# Reading an antibody interface with a bacterial oxidoreductase

Target, a bacterial Gfo/Idh/MocA family oxidoreductase (possibly a single domain): MTLRWGIIGCGDVAERKGGPAIWGVKGSELVAVMRRDATKAEDFARRHGARRWYTKAEELLADPEVNAVYVATPPYLHHHYTVKAAEAGKHVMCEKPMAMNVQQCREMITACKEKGVFFRK

Starting antibody Fv: VH: EVQLVESGGGLVQPGRSLTLSCGASGFTLSDHAMHWVRQAPGKGLEWVSGIYTYGDLTGYADSVKGRFIISRDNAKNSLYLHMRSLTAEDTALYYCAKNPRDRGRYPPYLDYWGQGTLVTVSS VL: QSVLTQPPSVSAAPGQKVAISCSGSTSNIGFFSVSWYQQFPGTAPKLLLYDDNKRPSGIPDRFSGSKSGTSATLGITGLQTGDEAVYFCSTAGNANNPYLFGGGTKLTVL

Computed backbone of the complex, before any changes:
């Protein structure tokens, strides 16, 4: 199965940490990126060969060509985007720290399990 | 001018097969995600299948998985829906529809629709 | 049974205004943008609004959209007899159903 990744929060952390595991690994491809700044999102997409770029995470999560999402936003958004990605049926990789508290971490794990998608930290 | 023209509908018996075609003009079909949406008589709209731009990735509604195959022929600028094992529940007007292409985005709406081709599955 | 709920019909006189509702959930309308389609009898659906409230070229500004919580609304002012049609809301779903559609609302202009 080919993983077709979207990055929510395509900044320096995504580029240096989780990103190379996406574009540098066979069986994984970068399809889309999201960042609030349109110029930076487009630049990131161009530099790493993503076909699409977004300024809203919702639009990336609606993209049917994306089947896996790397959440590299500030931590207070990790729970929200992980749950929404799981609800959209997409596999999730989430940057550290996983969430703001233990309850959020449990909800993220439960959401992915209930939707039959993978969750990885 | 964007145009989508469906053809190939008709009356068929349950269990039979039918192939629908959609000819596109005014745009390059392979640059867009393309979809089939159907409407049973007097009913609402139901997404059936899509073909996307990444490696011609395809998707299907659960009601048609394993029975329908979407494809396209870039040289003919045409989209197809191969339907097998038809049942009365497949009776509908079948529309060909396209996604727009907008600045590297995949917008979640269908900007142009054909007029549809009617499939009637009846004994 | 549509995932997105619309009233089956609405009616009003020429020159008046109507609102057509579309109710969903936090997993669809509450998160994704809403589009609206207009379908005249015997014709294909036509995109009327996208991104909640934006109009394609050629759609007059008497058609408007809004969204609050898990509900969206299509507003039509200055009703004309030519506005009689079925109106469908739509939003994103998942890979097995990427376009959720409402059941449609038949507008009658009396």
């Amino acid at each position: 199965m080919t993983l077709r990744w979207g990055i929510i929060g395509c900044g320096d952390v995504a580029e240096r940490k989780g990103g190379p595991a996406i574009w540098g690994v066979k069986g994984s491809e970068l399809v889309a990126v999201m960042r609030r700044d349109a110029t930076k999102a487009e630049d990131f997409a161009r530099r790493h060969g993503a076909r699409r770029w977004y300024t809203k995470a919702e639009e990336l999560l609606a993209d049917p060509e994306v089947n896996a999402v790397y959440v590299a936003t500030p931590p207070y958004l990790h729970h929200h985007y992980t749950v929404k990605a799981a609800e959209a049926g997409k596999h999730v990789m989430c940057e550290k720290p996983m969430a703001m508290n233990v309850q959020q971490c449990r909800e993220m794990i439960t959401a992915c399990k209930e939707k039959g998608v993978f969750f990885r930290k | 001018e964007v145009q989508l023209v469906e053809s190939g509908g008709g009356l068929v018996q349950p269990g039979r097969s039918l192939t629908l075609s959609c000819g596109a003009s005014g745009f390059t079909l392979s640059d867009h995600a393309m979809h089939w949406v159907r409407q049973a008589p007097g009913k609402g709209l139901e997404w059936v299948s899509g073909i996307y731009t990444y490696g011609d990735l395809t998707g299907y509604a659960d009601s048609v998985k394993g029975r329908f195959i979407i494809s396209r022929d870039n040289a003919k600028n045409s989209l197809y829906l191969h339907m097998r094992s038809l049942t009365a529940e497949d009776t509908a007007l079948y529309y060909c529809a396209k996604n727009p292409r907008d600045r590297g985005r995949y917008p979640p709406y269908l900007d142009y629709w054909g007029q549809g081709t009617l499939v009637t599955v009846s004994s | 049974q549509s995932v997105l709920t619309q009233p089956p019909s609405v009616s009003a006189a020429p020159g008046q205004k109507v609102a057509i509702s579309c109710s969903g959930s936090t997993s669809n309308i509450g998160f994704f943008s809403v589009s609206w389609y207009q379908q005249f009898p015997g014709t294909a659906p036509k995109l009327l609004l996208y991104d909640d409230n934006k109009r394609p070229s050629g759609i007059p500004d008497r058609f408007s959209g809004s969204k609050s919580g898990t509900s969206a609304t299509l507003g039509i002012t200055g009703l004309q007899t030519g506005d009689e049609a079925v109106y469908f809301c739509s939003t994103a779903g998942n890979a097995n159903n990427p376009y959720l559609f409402g059941g449609g609302t038949k507008l009658t202009v009396l």

Residues are numbered sequentially along each chain, not by an antibody scheme. All structures and binding outcomes here are computed, not measured.

The target site mixes charged and nonpolar surfaces. Heavy CDR-H2 meets target Arg4, Glu29, Arg51, Pro64 and Glu65, while CDR-H3 lies along the target strand from Arg52 to Tyr54 and reaches Glu59 and Ala62 to Pro64. Light CDR-L1 covers helical target residues, including Glu58, Leu61, Lys84 and Glu87.

Each mutant is made from, and compared with, the incumbent, meaning the best design so far.

## 1. Heavy L57I/R105K

With heavy L57I/R105K, predicted binding is stronger, and this mutant becomes the incumbent. In CDR-H2, Ile57 rests against target Arg4 and Glu65 just as leucine does. In CDR-H3, Lys105 keeps arginine's contact with target Tyr54 but gives up its salt bridge to Glu59.

Elsewhere, heavy Asp102 gains a salt bridge to target Arg52, and heavy Tyr54 settles against target Arg51. A backbone hydrogen bond between heavy Thr53 and target Arg51 goes, as does light Ala92's packing against target Ala62. The new contacts may outweigh the lost ones, but this mutant cannot tell us which substitution is responsible.

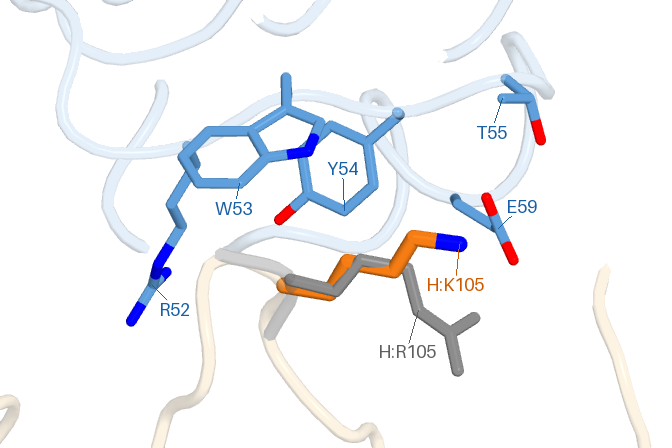
Heavy R105K, with the old side chain in gray, the new one in orange and target Arg52, Trp53, Tyr54, Thr55 and Glu59 in blue. Throughout, dashed lines are the polar contacts of just the one model drawn; the text follows the consensus of the predictions, so the two can differ.

## 2. Heavy Y106D

Heavy Y106D makes predicted affinity fall sharply. This CDR-H3 tyrosine lies against target Arg52, Asp63 and Pro64 and has a backbone hydrogen bond with target Tyr54. With aspartate, the antibody cannot be placed reliably. Losing the broad ring and putting a negative charge near target Asp63 are both plausible causes.

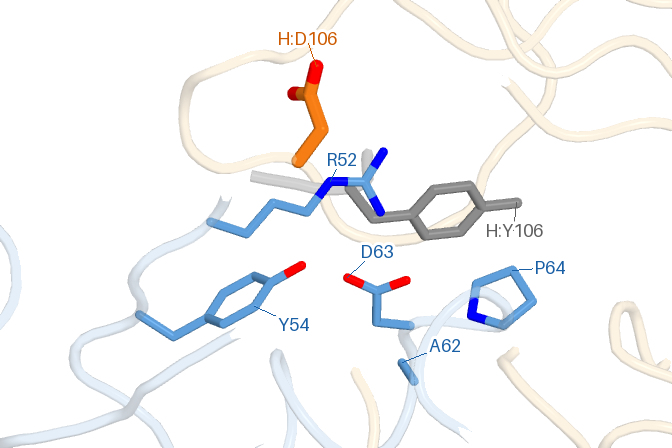
Heavy Y106D, overlaid on the earlier pose beside target Arg52, Tyr54, Ala62, Asp63 and Pro64.

## 3. Heavy G104P

After heavy G104P, the modelled interaction gets much weaker. Gly104, in CDR-H3, shares a main-chain hydrogen bond with target Trp53, whereas proline only rests against that residue. The antibody shifts, and despite some new contacts, heavy Asp102 loses target Arg52 and heavy Lys105 loses target Tyr54. The loop may need a backbone shape that flexible glycine allows and proline's ring forbids.

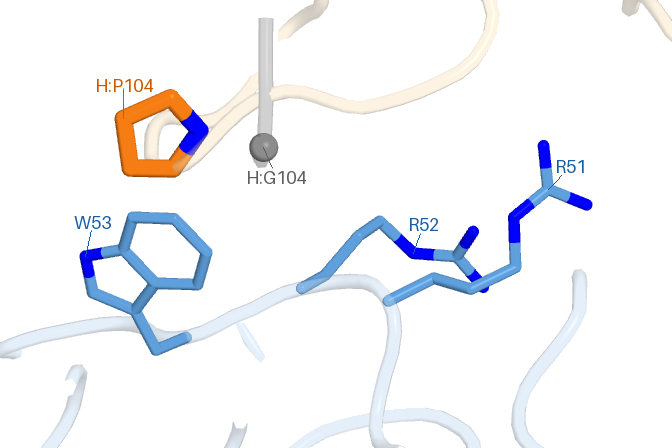
Heavy G104P beside target Arg51, Arg52 and Trp53.

## 4. Heavy Y52F

Heavy Y52F leaves predicted binding about the same, so the incumbent stays. Either ring at this CDR-H2 position sits against target Pro64 and Glu65. Phenylalanine is tyrosine without the hydroxyl, so that group appears to contribute little here.

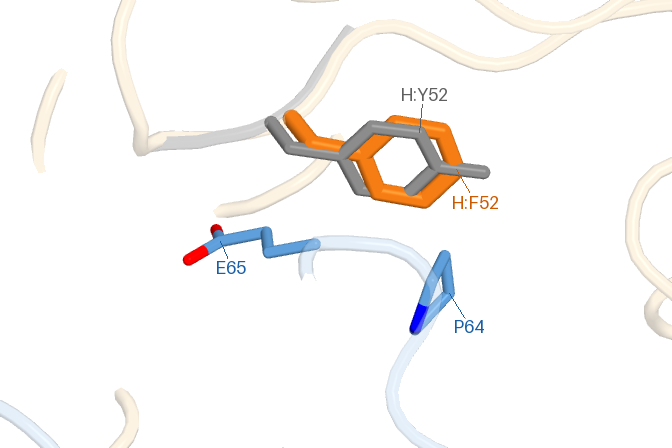
Heavy Y52F with target Pro64 and Glu65.

## 5. Heavy Y52P/Y54F

With heavy Y52P/Y54F, both in CDR-H2, predicted affinity falls. Heavy Pro52 keeps contact with target Glu65 but not Pro64. Heavy Tyr54 touches target Arg4, Val31, Arg51 and Glu65, with a hydrogen bond to Glu29 and a backbone one to Glu65, while phenylalanine retains only Arg51. The missing hydroxyl could unseat the ring, or proline could distort the loop, and the two effects cannot be separated.

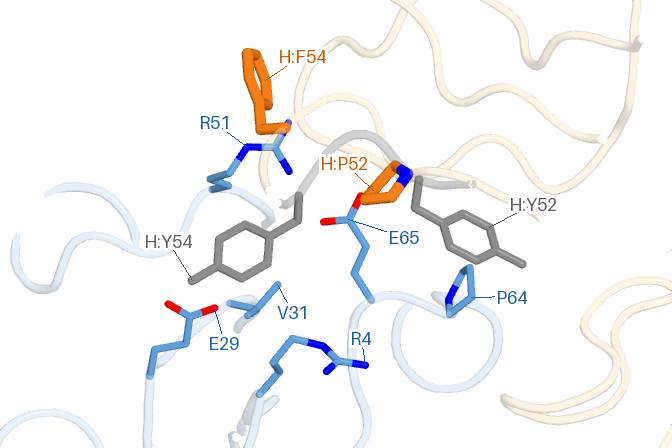
Heavy Y52P/Y54F among target Arg4, Glu29, Val31, Arg51, Pro64 and Glu65.

## 6. Light S27P/G93T

Light S27P/G93T gives much weaker predicted binding. In CDR-L1, Ser27 hydrogen-bonds to target Glu87, and proline has no donor to do likewise. In CDR-L3, Gly93 only grazes target Ala88. Neither replacement holds a consistent contact, and the antibody moves, breaking the salt bridge between heavy Asp102 and target Arg52. Both substitutions restrict the backbone, which may explain how light-chain changes disturb heavy-chain contacts.

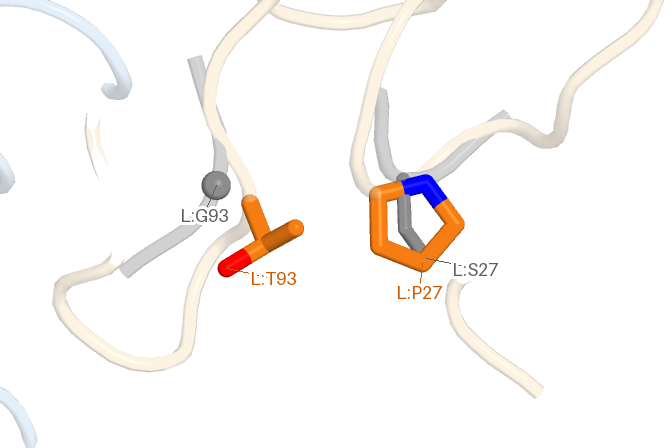
Light S27P/G93T, with the old binder overlaid on the new pose and no target residue near enough to draw.

## 7. Heavy Y106W/light T26V

For heavy Y106W/light T26V, predicted affinity falls steeply. Compared with tyrosine, heavy Trp106 leaves target Arg52 and spreads over target Tyr54, Glu59 and Ala62 as well as Asp63 and Pro64. In CDR-L1, Val26 loses threonine's backbone hydrogen bond with target Lys84.

The pose changes, undoing contacts made by heavy Asp102, Gly104 and Lys105 and bringing heavy Arg101 near the similarly positive target Arg51. Either substitution could be responsible, but a wider footprint for one side chain evidently need not improve the whole interface.

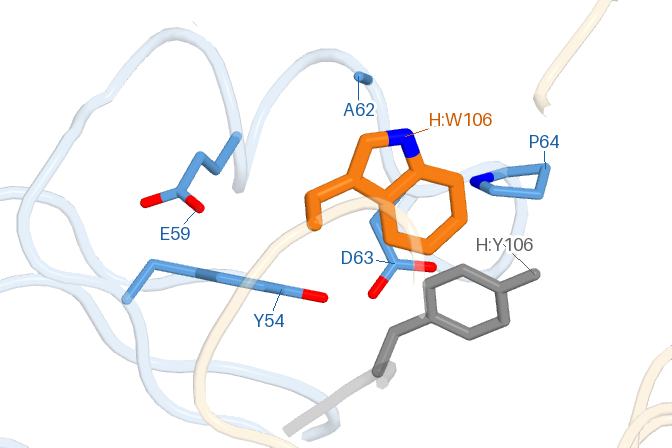
Heavy Y106W, with the old binder overlaid on the new pose beside target Tyr54, Glu59, Ala62, Asp63 and Pro64.

## 8. Heavy I57T

Heavy I57T leaves the modelled interaction essentially unchanged, and the incumbent keeps isoleucine. The smaller, more polar threonine only brushes target Arg4 and Glu65, where isoleucine packs. Nearby, heavy Thr53 trades its hydrogen bonds with target Glu65 for new ones with Arg51 and Arg52. Either the packing matters little or this rearrangement compensates.

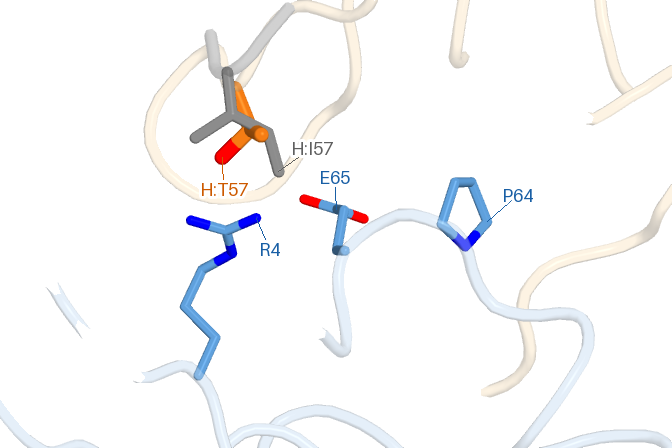
Heavy I57T near target Arg4, Pro64 and Glu65.

## 9. Heavy Y54M/D102N

With heavy Y54M/D102N, predicted binding is far weaker. Methionine keeps only target Arg51 from tyrosine's network of contacts. Heavy Asp102 forms salt bridges with target Arg51 and Arg52, but asparagine, similar in shape and uncharged, finds no lasting partner. Both the ring and the charge may matter, in unknown shares.

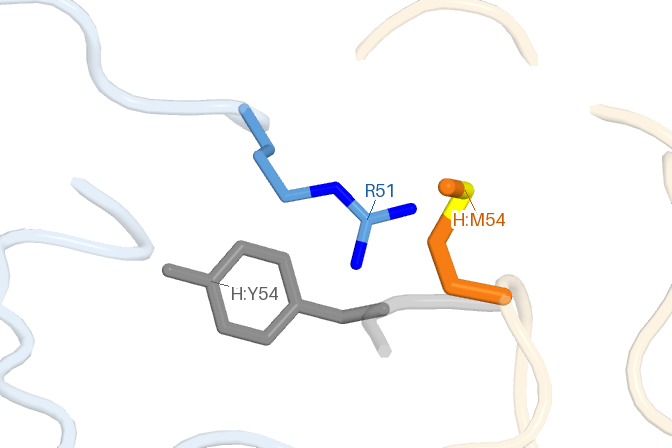
Heavy Y54M, with the old binder overlaid on the new pose beside target Arg51.

## 10. Heavy Y54Q/light A92I

Heavy Y54Q/light A92I makes the modelled interaction much weaker. Glutamine can form hydrogen bonds, yet it keeps none of tyrosine's contacts, and neighboring heavy Thr53 lets go of target Glu65. In CDR-L3, Ile92 presses against target Ala62, which alanine hardly reaches. The missing ring is the more visible problem, although a cost from the bulkier isoleucine cannot be excluded.

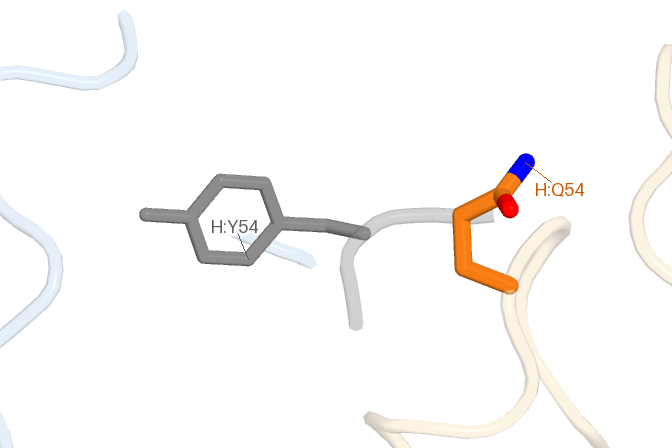
Heavy Y54Q, with the old binder overlaid on the new pose and no target residue within drawing range.

## 11. Heavy D102K/light S27N

After heavy D102K/light S27N, predicted affinity falls a long way. No dependable pose emerges, so any explanation rests on the incumbent's contacts. Lysine puts a positive charge where aspartate pairs with target Arg51 and Arg52, probably turning attraction into repulsion. Asparagine might also disrupt the hydrogen bond from light Ser27 to target Glu87.

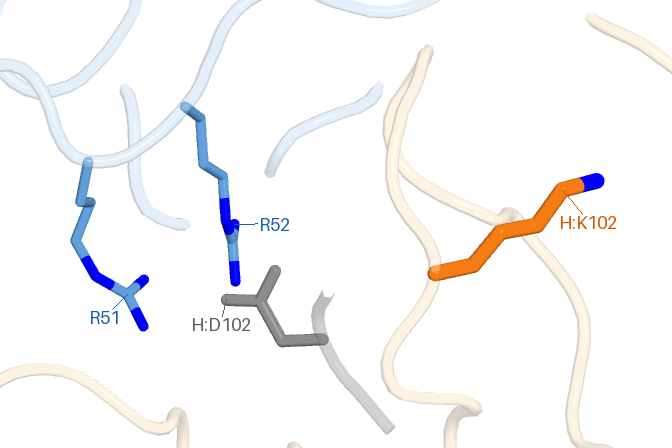
Heavy D102K, overlaid on the earlier pose beside target Arg51 and Arg52.

## 12. Light A95I

With light A95I, predicted affinity rises, and the substitution joins heavy L57I/R105K in a new incumbent. Alanine at this CDR-L3 position scarcely reaches target Ala88. Isoleucine fits against target loop residues Asn67 and Gly89, and its backbone hydrogen-bonds to that of Ala88. The larger, branched side chain probably fills unused space and steadies the main chain for that bond.

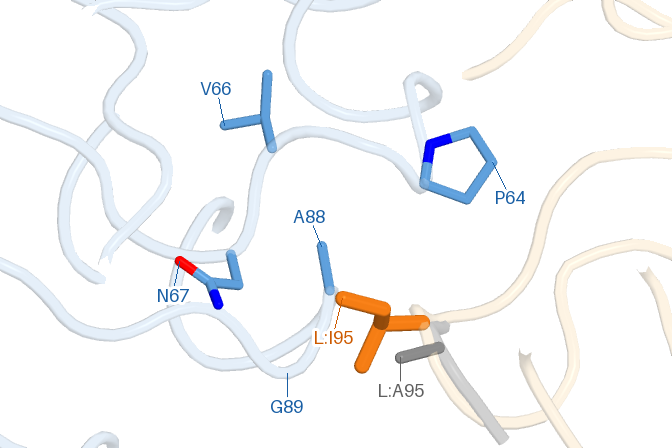
Light A95I with target Pro64, Val66, Asn67, Ala88 and Gly89.

## 13. Heavy Y54K

Heavy Y54K gives weaker predicted binding. Tyrosine nestles among target Arg4, Glu29, Val31, Arg51 and Glu65, hydrogen-bonding with both glutamates. Lysine makes no persistent contact, and heavy Thr53 loses its hydrogen bonds to target Arg51 and Glu65. New contacts elsewhere, such as heavy Tyr52 with target Asp63, do not make up the difference. Despite its glutamates, this patch seems to prefer a rigid ring with a polar tip over a flexible positive side chain.

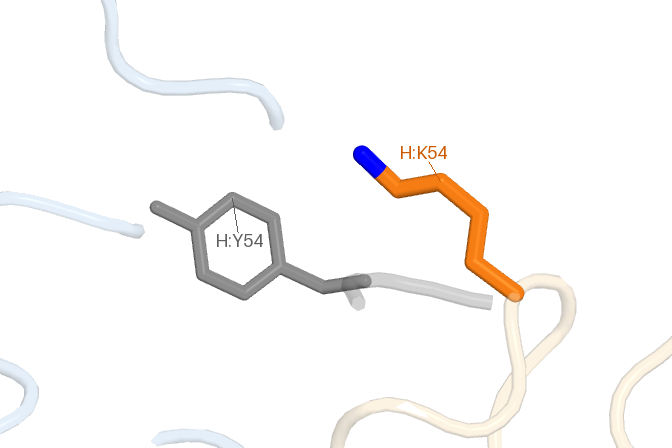
Heavy Y54K, with the old binder overlaid on the new pose and no target residue close enough to show.

## 14. Heavy I57L

Heavy I57L restores the starting residue, and predicted affinity holds about steady, so the incumbent is kept. Both isomers lie against target Arg4 and Glu65. This suggests that heavy R105K accounts for the first mutant's gain, with the caveat that light Ile95 is now present.

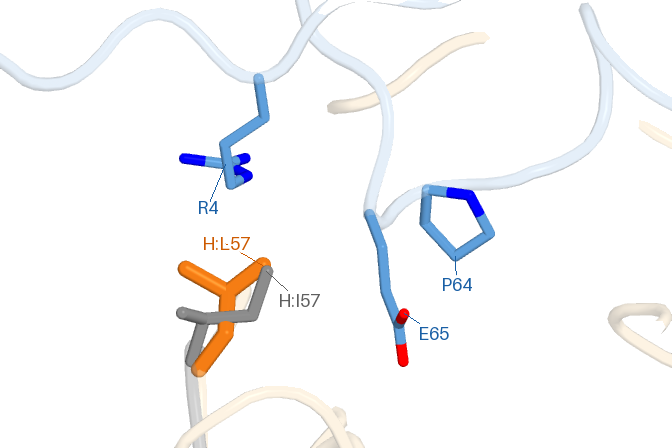
Heavy I57L beside target Arg4, Pro64 and Glu65.

## 15. Heavy G104S

With heavy G104S, the modelled interaction gets far weaker. In the current incumbent, Gly104 only skims target Arg51, Arg52 and Trp53. Serine packs against Trp53, but the antibody shifts. Although new contacts form, heavy Tyr54, Asp102 and Lys105 lose target Arg51, Arg52 and Tyr54, respectively. Since serine and proline both disturb the pose, glycine's value probably lies in its small size or backbone freedom.

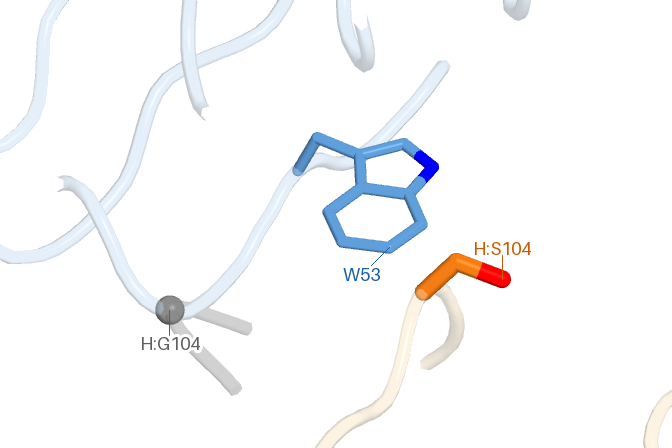
Heavy G104S, with the old binder overlaid on the new pose beside target Trp53.

## 16. Heavy Y106W/light F31H

For heavy Y106W/light F31H, predicted binding is much weaker, and the complex has no trustworthy arrangement. In the incumbent, heavy Tyr106 covers target Arg52, Asp63 and Pro64, while light Phe31 in CDR-L1 covers target Glu58, Leu61 and Lys84. Tryptophan may be too bulky, and histidine too polar for the surface around Leu61. Both mutants containing Y106W fare badly, but each carries a second substitution.

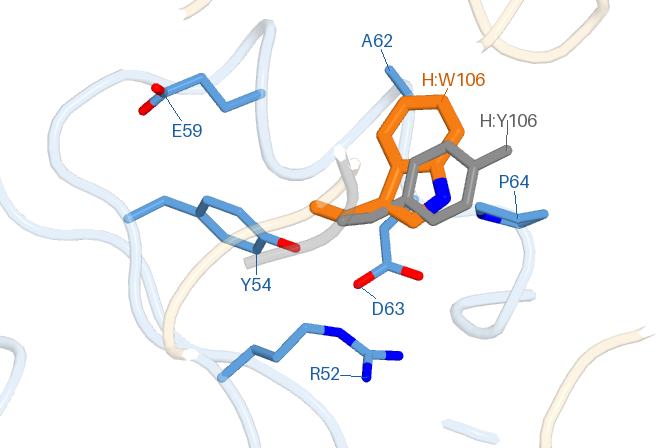
Heavy Y106W with target Arg52, Tyr54, Glu59, Ala62, Asp63 and Pro64.

## The resulting design

The best design carries heavy L57I/R105K and light A95I. Its predicted binding is much stronger than the starting antibody's, and its interface is modelled with confidence.

Final sequence: VH: EVQLVESGGGLVQPGRSLTLSCGASGFTLSDHAMHWVRQAPGKGLEWVSGIYTYGDITGYADSVKGRFIISRDNAKNSLYLHMRSLTAEDTALYYCAKNPRDRGKYPPYLDYWGQGTLVTVSS VL: QSVLTQPPSVSAAPGQKVAISCSGSTSNIGFFSVSWYQQFPGTAPKLLLYDDNKRPSGIPDRFSGSKSGTSATLGITGLQTGDEAVYFCSTAGNINNPYLFGGGTKLTVL

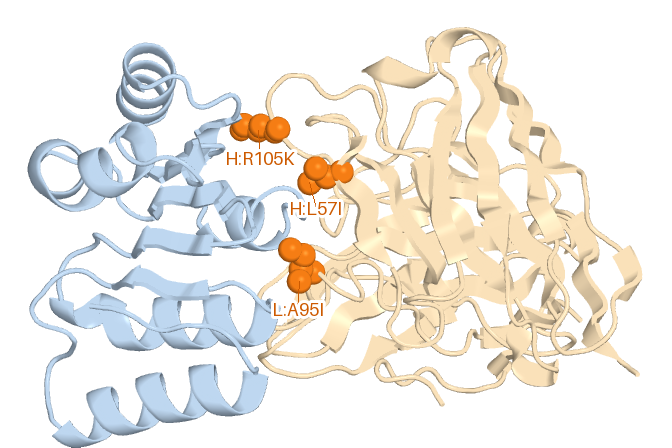
The whole final complex, with the target in pale blue, the binder in pale orange and side chains that differ from the start as orange spheres.

## What this target wants from a binder

In CDR-H2, the predictions favor tyrosine at heavy 54, reaching target Glu29, and an aromatic ring at heavy 52 over target Pro64. Heavy 57 is tolerant, accepting leucine, isoleucine or threonine.

In CDR-H3, they favor glycine at heavy 104, tyrosine at 106 and probably lysine over arginine at 105. Aspartate at heavy 102 suits target Arg51 and Arg52, though that evidence comes from contacts and paired substitutions.

On the light chain, they favor isoleucine over alanine at 95, against target Asn67 and Gly89. Light Phe31 and Phe32 cover target Leu61, while light Thr26 and Ser27 hydrogen-bond with target Lys84 and Glu87. These look worth keeping, although none is tested alone.

The predictions argue against flexible replacements for heavy Tyr54, replacing heavy Gly104, an acid at heavy 106 and, less directly, tryptophan at heavy 106 or removing or reversing the charge at heavy 102. Wherever a mutant shifts the whole pose, predicted binding is much weaker despite the contacts it gains.